# Side-chain preferences of a minibinder against a metal-sensitive transcriptional repressor

A phenylalanine sits at the centre of this site on the metal-sensitive transcriptional repressor, within a helical surface of aliphatic side chains bordered by charged ones. All structures and changes in binding described here are computational predictions, not experimental observations.

Target sequence: MKQCMNSENLHRRLKKIIGQVQAIDRMIDEDVPCEDVLAQLNAAKSALHKVGQVVLEGHISHCVRDGLEHGDPEETIARFTKAVERFANMI

Starting minibinder, 75 residues: MSARERWRRRARELPSASPREVLIEAVDAFAEVLREGGPLDEALEVLEEAARILEAQGDHRLARLLRRLVRRARQ

Here is the predicted structure of the unmutated complex.
């Protein structure tokens, strides 16, 4: 099993988001007001953004730090750049 | 004390540190800014400041890589 505290935290957060999305799916069939569906979609989006932040933090503490301490800094920064760029796109 | 302020204090000592230590400290501060709820742009400013330190140390290649990261993240 891969290793890090972030896996347990990530799974817990994702389980909650799965429940949120399932609740939204049910709301579609229940004639819930549009504004209530949008509020729930926004909450799920915010929760996903937090998951992305946790993934990036884990990448930093395990991959980026290790690569800067023991590996090739240029290759390490290239991978870090890709991760940060993808996180930035989540807005 | 905020992660940004801790970084600024540490950064005053970084010009005499190795480029590798500059990078490690900057990346750690970047993560701390995000953890405290700061916007990505604030975290990116840490990396810009680290790039300036690296440039002043003569490590133009690592400075350029950090500046490229910041530029791509802001597109």
């Amino acid at each position: 099993m891969k290793q890090c505290m972030n896996s347990e935290n990530l799974h817990r957060r994702l389980k909650k988001i799965i429940g949120q999305v399932q609740a939204i799916d049910r709301m579609i069939d229940e004639d819930v007001p549009c504004e209530d569906v949008l509020a729930q979609l926004n909450a799920a989006k915010s929760a996903l953004h937090k998951v992305g932040q946790v993934v990036l933090e884990g990448h930093i503490s395990h991959c980026v730090r290790d690569g800067l301490e023991h590996g090739d800094p240029e290759e390490t920064i290239a991978r870090f750049t890709k991760a940060v760029e993808r996180f930035a796109n989540m807005i | 004390m905020s992660a940004r302020e801790r970084w600024r204090r540490r950064a005053r000592e970084l010009p005499s540190a190795s480029p590798r230590e500059v990078l490690i400290e900057a990346v750690d501060a970047f993560a701390e800014v995000l953890r405290e709820g700061g916007p990505l742009d604030e975290a990116l400013e840490v990396l810009e400041e680290a790039a300036r330190i690296l440039e002043a140390q003569g490590d133009h290649r690592l400075a350029r890589l950090l500046r490229r990261l910041v530029r791509r993240a802001r597109q």

Binder helix 2 lays Leu23, Val27 and Phe30 along a hydrophobic strip formed by target Ile60, Val64, Leu68, Ile77, Phe80 and Val84. Binder Leu47 in helix 3 and Leu69 in helix 4 also converge on target Phe80. Around this core, binder Asp28, Arg35, Arg61 and Arg72 form salt bridges with target Arg65, Glu57, Glu74 and Glu85, respectively.

All replacements are in the binder. Each variant is made from and compared with the baseline, the best design up to that point.

## The hydrophobic centre and a binder loop

Phe30Leu+Leu65Ile ranks far worse than the starting design. Originally, Phe30 rests against target Ile60, Phe80 and Val84, while Leu65 in helix 4 meets target Glu74. The variant cannot be placed reliably on the target. Leucine may underfill the space left by the ring, and β-branched isoleucine may suit the helix less well, but these effects are not separated.

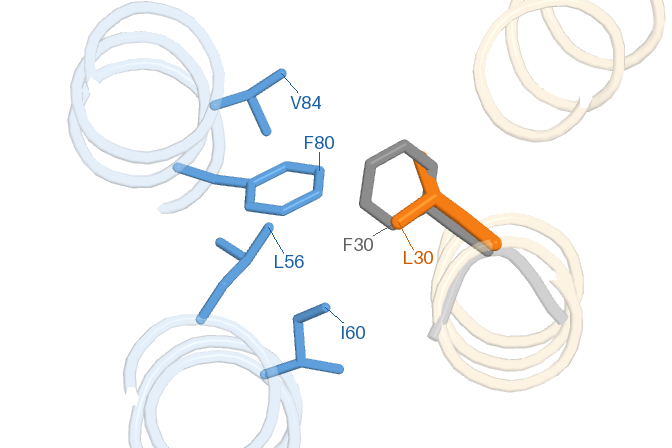
Phe30Leu is shown with the old side chain in gray, the new one in orange, and target Leu56, Ile60, Phe80 and Val84 in blue. In every panel, a dashed line is a polar contact in that particular model; the text goes by what most predictions agree on, which may be fewer bonds.

Pro39Ser ranks better and becomes the baseline. Neither residue at this loop position makes a lasting contact with the target, although binder Val27 now reaches target Leu68. A less constrained loop may let the helices settle differently, so any benefit is probably indirect.

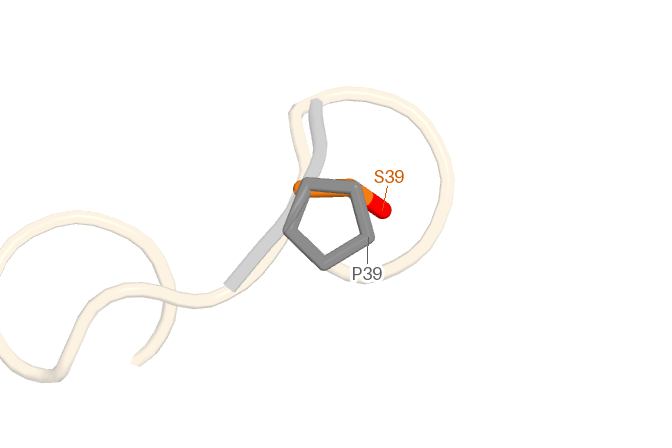
Pro39Ser is shown, with no target residue near enough to draw.

Leu69Trp is expected to reduce affinity sharply. Leucine here fits against target Phe80, Thr81 and Val84, whereas tryptophan yields no dependable binding geometry. The large, rigid indole probably needs more room than this part of the core offers.

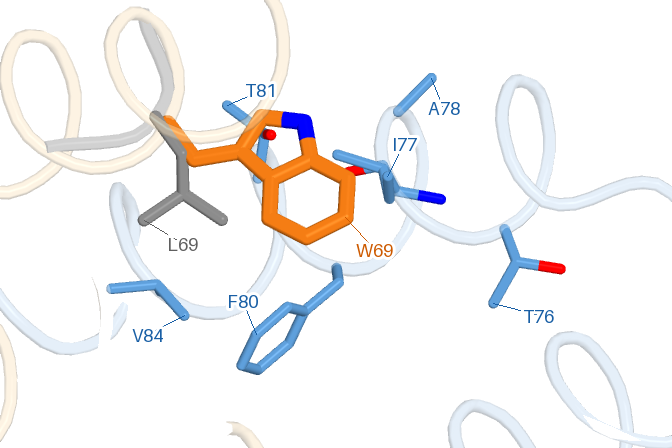
Leu69Trp is overlaid on the earlier design's pose, beside target Ile77, Phe80, Thr81 and Val84.

## The helix 2 face and its surroundings

With Val27Ala+Ala31Ser, the design ranks far worse. In the baseline, Val27 nestles among target Ile60, Val64, Leu68 and Phe80, and Ala31 also touches target Ile60. The variant's placement is uncertain. Both a gap at position 27 and a hydroxyl beside nonpolar surface could contribute.

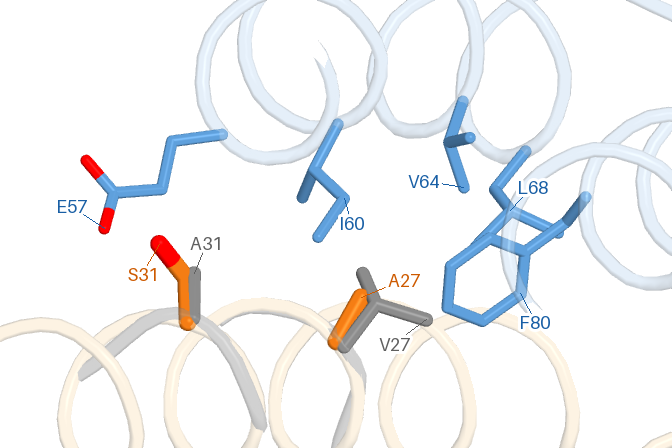
Val27Ala+Ala31Ser is overlaid on the earlier design's pose, with target Glu57, Ile60, Val64, Leu68 and Phe80.

A large reduction in affinity is expected for Ala31Val+Leu65Tyr+Arg72Lys. Beforehand, Ala31 meets target Ile60, Leu65 lies against target Glu74 and Ile77, and Arg72 runs along target Thr81 to pair with Glu85. No trustworthy complex emerges afterwards, leaving added bulk and an altered salt bridge as unresolved explanations.

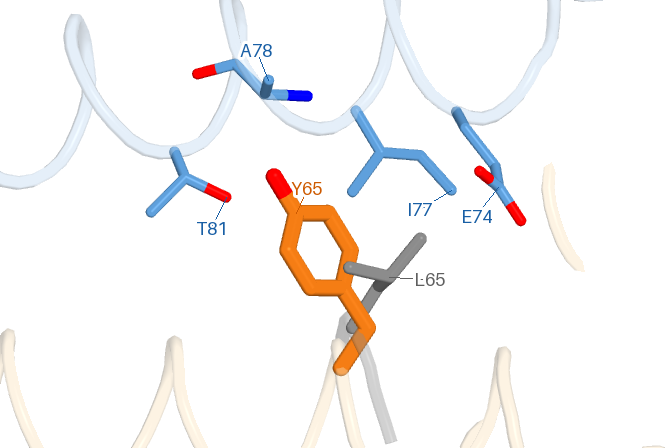
Leu65Tyr appears beside target Glu74, Ile77, Ala78 and Thr81.

Ser16Gly leaves the ranking essentially unchanged and is not carried forward. This helix 1 position has no persistent target contact with either residue, consistent with the neutral result.

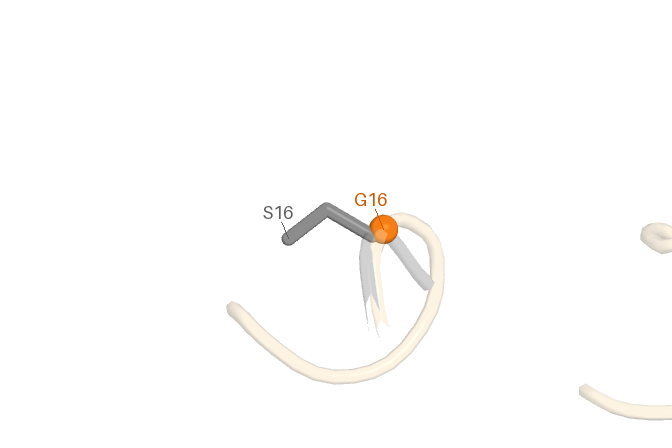
Ser16Gly is shown without target residues, as none lies close enough.

Phe30Tyr ranks far worse. The packing of phenylalanine against target Ile60, Phe80 and Val84 gives way to a poorly defined complex. Because the only addition is a hydroxyl, the likely cause is crowding or the cost of burying a polar group without a hydrogen-bond partner.

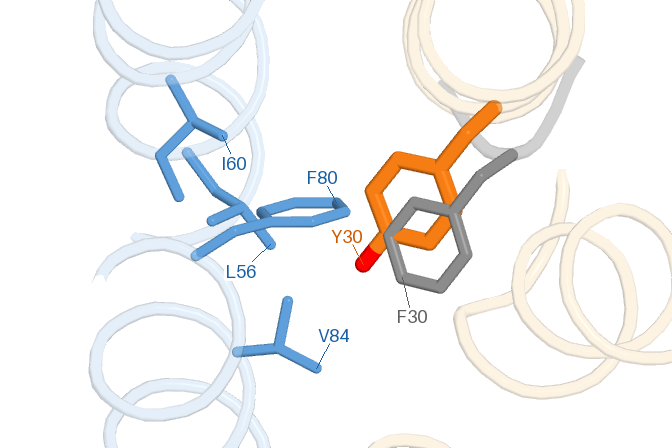
Phe30Tyr is shown among target Leu56, Ile60, Phe80 and Val84.

Arg8Glu+Ala31Lys is expected to enhance affinity, and both replacements enter the baseline. Where alanine touches only target Ile60, lysine also lies along target Glu57 and hydrogen-bonds to Ser61. Binder Asp28 and Arg35 gain packing against their salt-bridge partners. Lysine seems suited to this boundary, with methylenes for the hydrophobic side and an amine for the polar rim. Position 8 in helix 1 has no stable target contact before or after, but an indirect contribution remains possible.

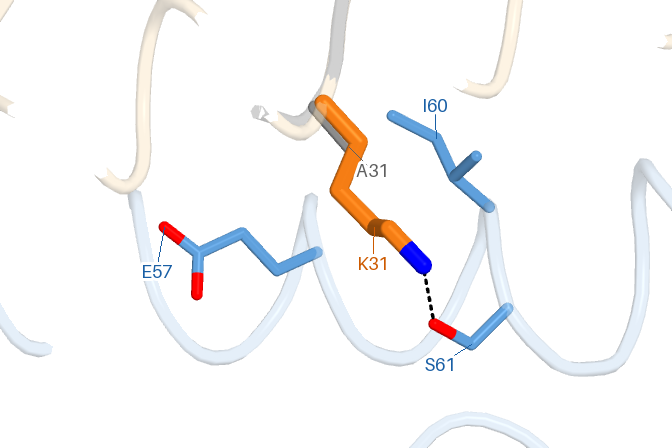
Ala31Lys appears with target Glu57, Ile60 and Ser61.

Against this baseline, Ile24Met+Val27Tyr ranks much worse. Methionine preserves the contacts with target Leu68 and Glu69, while tyrosine keeps target Val64, Leu68 and Phe80 but loses Ile60. Binder Leu47 no longer packs against target Phe80, nor binder Asp28 against target Arg65, although binder Leu62 gains target Pro73 and Glu74. The pattern suggests that the ring shifts the helices, though methionine may share responsibility.

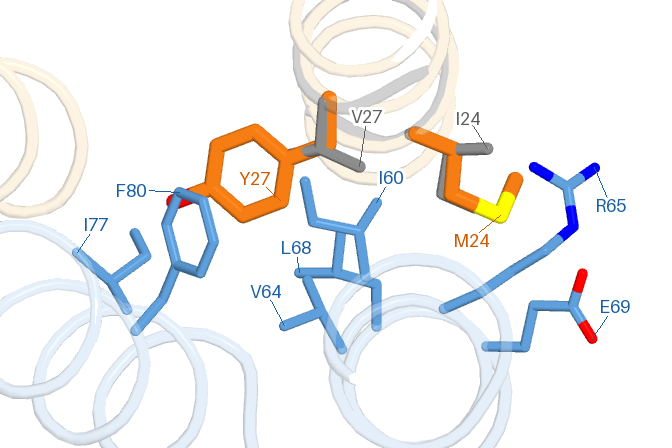
Ile24Met+Val27Tyr is shown with target Ile60, Val64, Leu68, Glu69 and Phe80.

Phe30Arg is expected to reduce affinity greatly. Without the ring against target Ile60, Phe80 and Val84, the binder finds no convincing position. Arginine would bring a charge into nonpolar surroundings, which probably cannot repay the cost of stripping away its water.

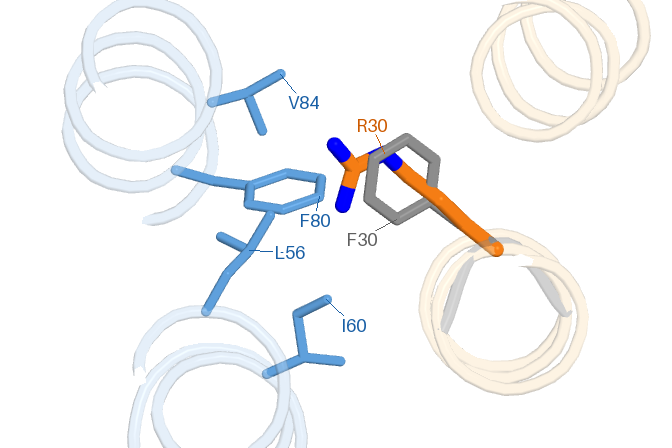
Phe30Arg is overlaid on the earlier design's pose, among target Leu56, Ile60, Phe80 and Val84.

## The helix 4 flank and the adjoining core

The Leu62Tyr+Ala73Leu variant ranks far worse. Leu62 only grazes target Pro73, Glu74 and Ile77, as Ala73 does target Val84 and Ala88. Tyrosine now packs against target Pro73, and the new leucine against target Val84 and Glu85. However, binder Leu34, Leu40 and Leu69 lose their packing with target Gln53, Phe87 and Val84, respectively. Extra bulk along helix 4 may therefore lever other regions away.

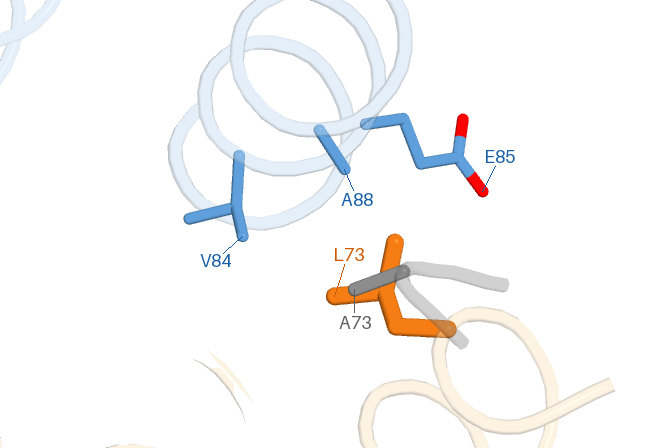
Ala73Leu appears beside target Val84, Glu85 and Ala88.

Phe30Trp+Lys31Leu+Leu66Ala is expected to reduce affinity substantially. It enlarges the ring facing target Ile60, Phe80 and Val84, removes the amine that bonds to target Ser61, and shortens a leucine that brushes target Ile77. The resulting complex is too uncertain to show which change matters most.

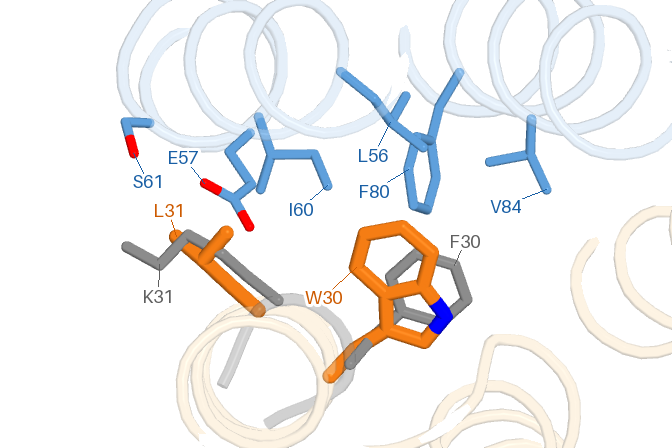
Phe30Trp+Lys31Leu is shown with target Glu57, Ile60, Ser61, Phe80 and Val84.

Leu23Phe+Leu47Met+Leu65Met also ranks far worse. Phe23 adds target Val64 and Phe80 to the existing Leu68 and Ile77 contacts, and Met65 adds target Ile77 to Glu74. Meanwhile, Met47 only skims target Phe80, binder Val27 loses target Leu68, and binder Arg20 loses its hydrogen bond to target Gly71. The new packing may displace better-fitting interactions, but the contacts do not clearly explain so large a drop.

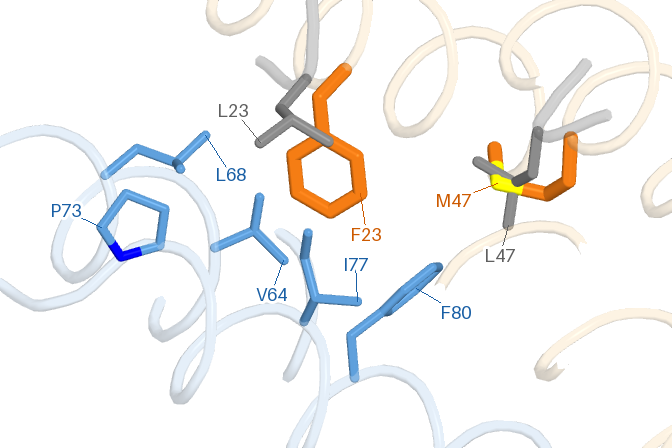
Leu23Phe+Leu47Met appears with target Val64, Leu68, Pro73, Ile77 and Phe80.

## The charged rim

For Arg20Asn+Arg35Tyr+Ala73Tyr, the expected reduction in affinity is large. Arg20 hydrogen-bonds to the backbone of target Leu68 and Gly71, while the shorter asparagine makes only glancing contacts. Tyr35 exchanges the salt bridge to target Glu57 for a backbone hydrogen bond. Tyr73 firms up contact with target Ala88, but binder Leu40 loses target Phe87, among other packing losses. Removing the arginines' reach and charge is a plausible, though not isolated, cause.

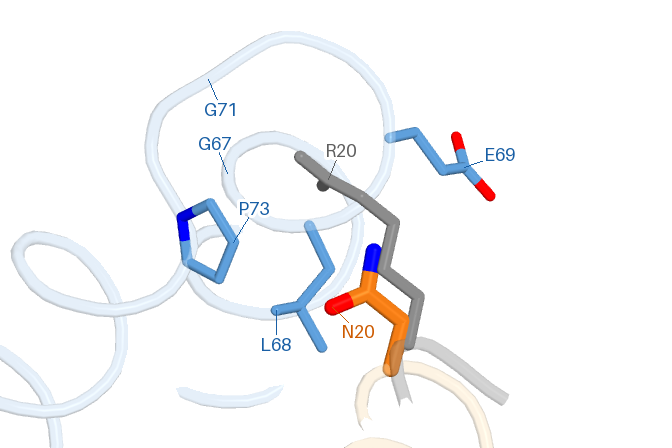
Arg20Asn is shown beside target Gly67, Leu68, Glu69, Gly71 and Pro73.

Leu47Ile+Leu65Ala+Arg68Glu ranks better and is adopted as the baseline. Position 65 switches from target Glu74 to Ile77, while binder Leu62 and Leu66 gain packing against target Pro73 and Ile77, respectively. Binder Arg20 moves a hydrogen bond from the backbone of target Gly71 to that of Glu69 and leaves Pro73. Ile47 retains only faint contact with target Phe80, and binder position 68 has no steady partner in either form. Alanine may let helix 4 approach more closely, but the gain belongs to the combination.

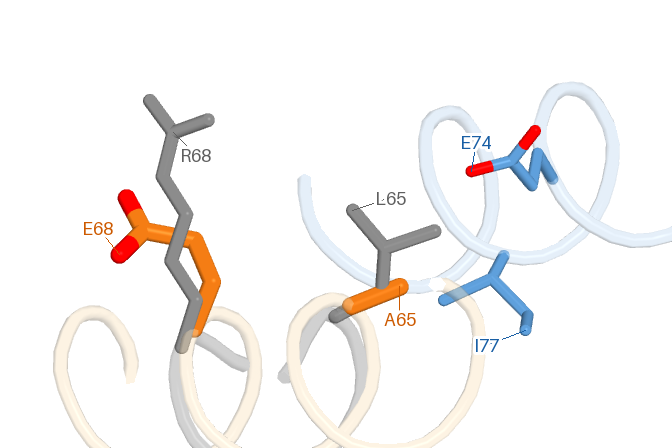
Leu65Ala+Arg68Glu appears with target Glu74 and Ile77.

Ile24Glu ranks about level with the baseline and is not retained. Glutamate keeps the packing against target Arg65 and Leu68 and adds a salt bridge to that arginine. It also sits near the like charge of target Glu69, whose backbone loses its bond from binder Arg20. These effects may cancel.

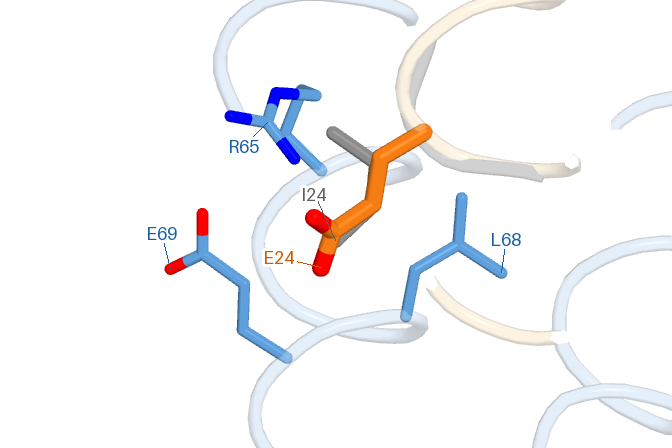
Ile24Glu is shown beside target Arg65, Leu68 and Glu69.

## The whole interface

The best design carries Arg8Glu+Ala31Lys+Pro39Ser+Leu47Ile+Leu65Ala+Arg68Glu. It ranks far better than the starting design, and its interface is predicted with confidence.

Final sequence: MSARERWERRARELPSASPREVLIEAVDAFKEVLREGGSLDEALEVIEEAARILEAQGDHRLARALRELVRRARQ

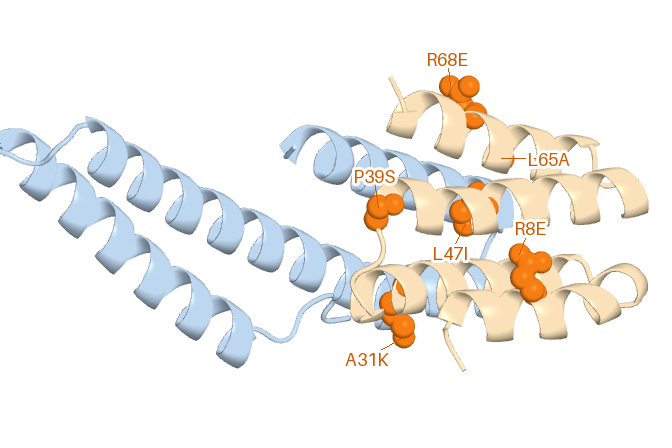
The final complex shows the target in pale blue and the binder in pale orange, with side chains that differ from the start as orange spheres.

The predictions favor a closely sized nonpolar core of binder Leu23, Val27, Phe30 and Leu69 over the strip around target Phe80. At its edges, they favor combinations containing Lys31, which spans target Ile60 and Ser61, and a small residue at binder position 65, facing target Ile77. Serine is preferred to proline at binder loop position 39. The best design also keeps binder Arg20 for hydrogen bonds to the target backbone, and binder Asp28, Arg35, Arg61 and Arg72 for complementary charges around the rim.

The clearest binder replacements to avoid are tyrosine or arginine at position 30 and tryptophan at 69. Resizing Val27, enlarging positions 23, 62, 65 or 73, and replacing Arg20, Arg35 or Arg72 also accompany much worse rankings, although that evidence comes only from combined replacements. Throughout, the predictions favor preserving the fit of the whole helical face over adding bulk for a local contact.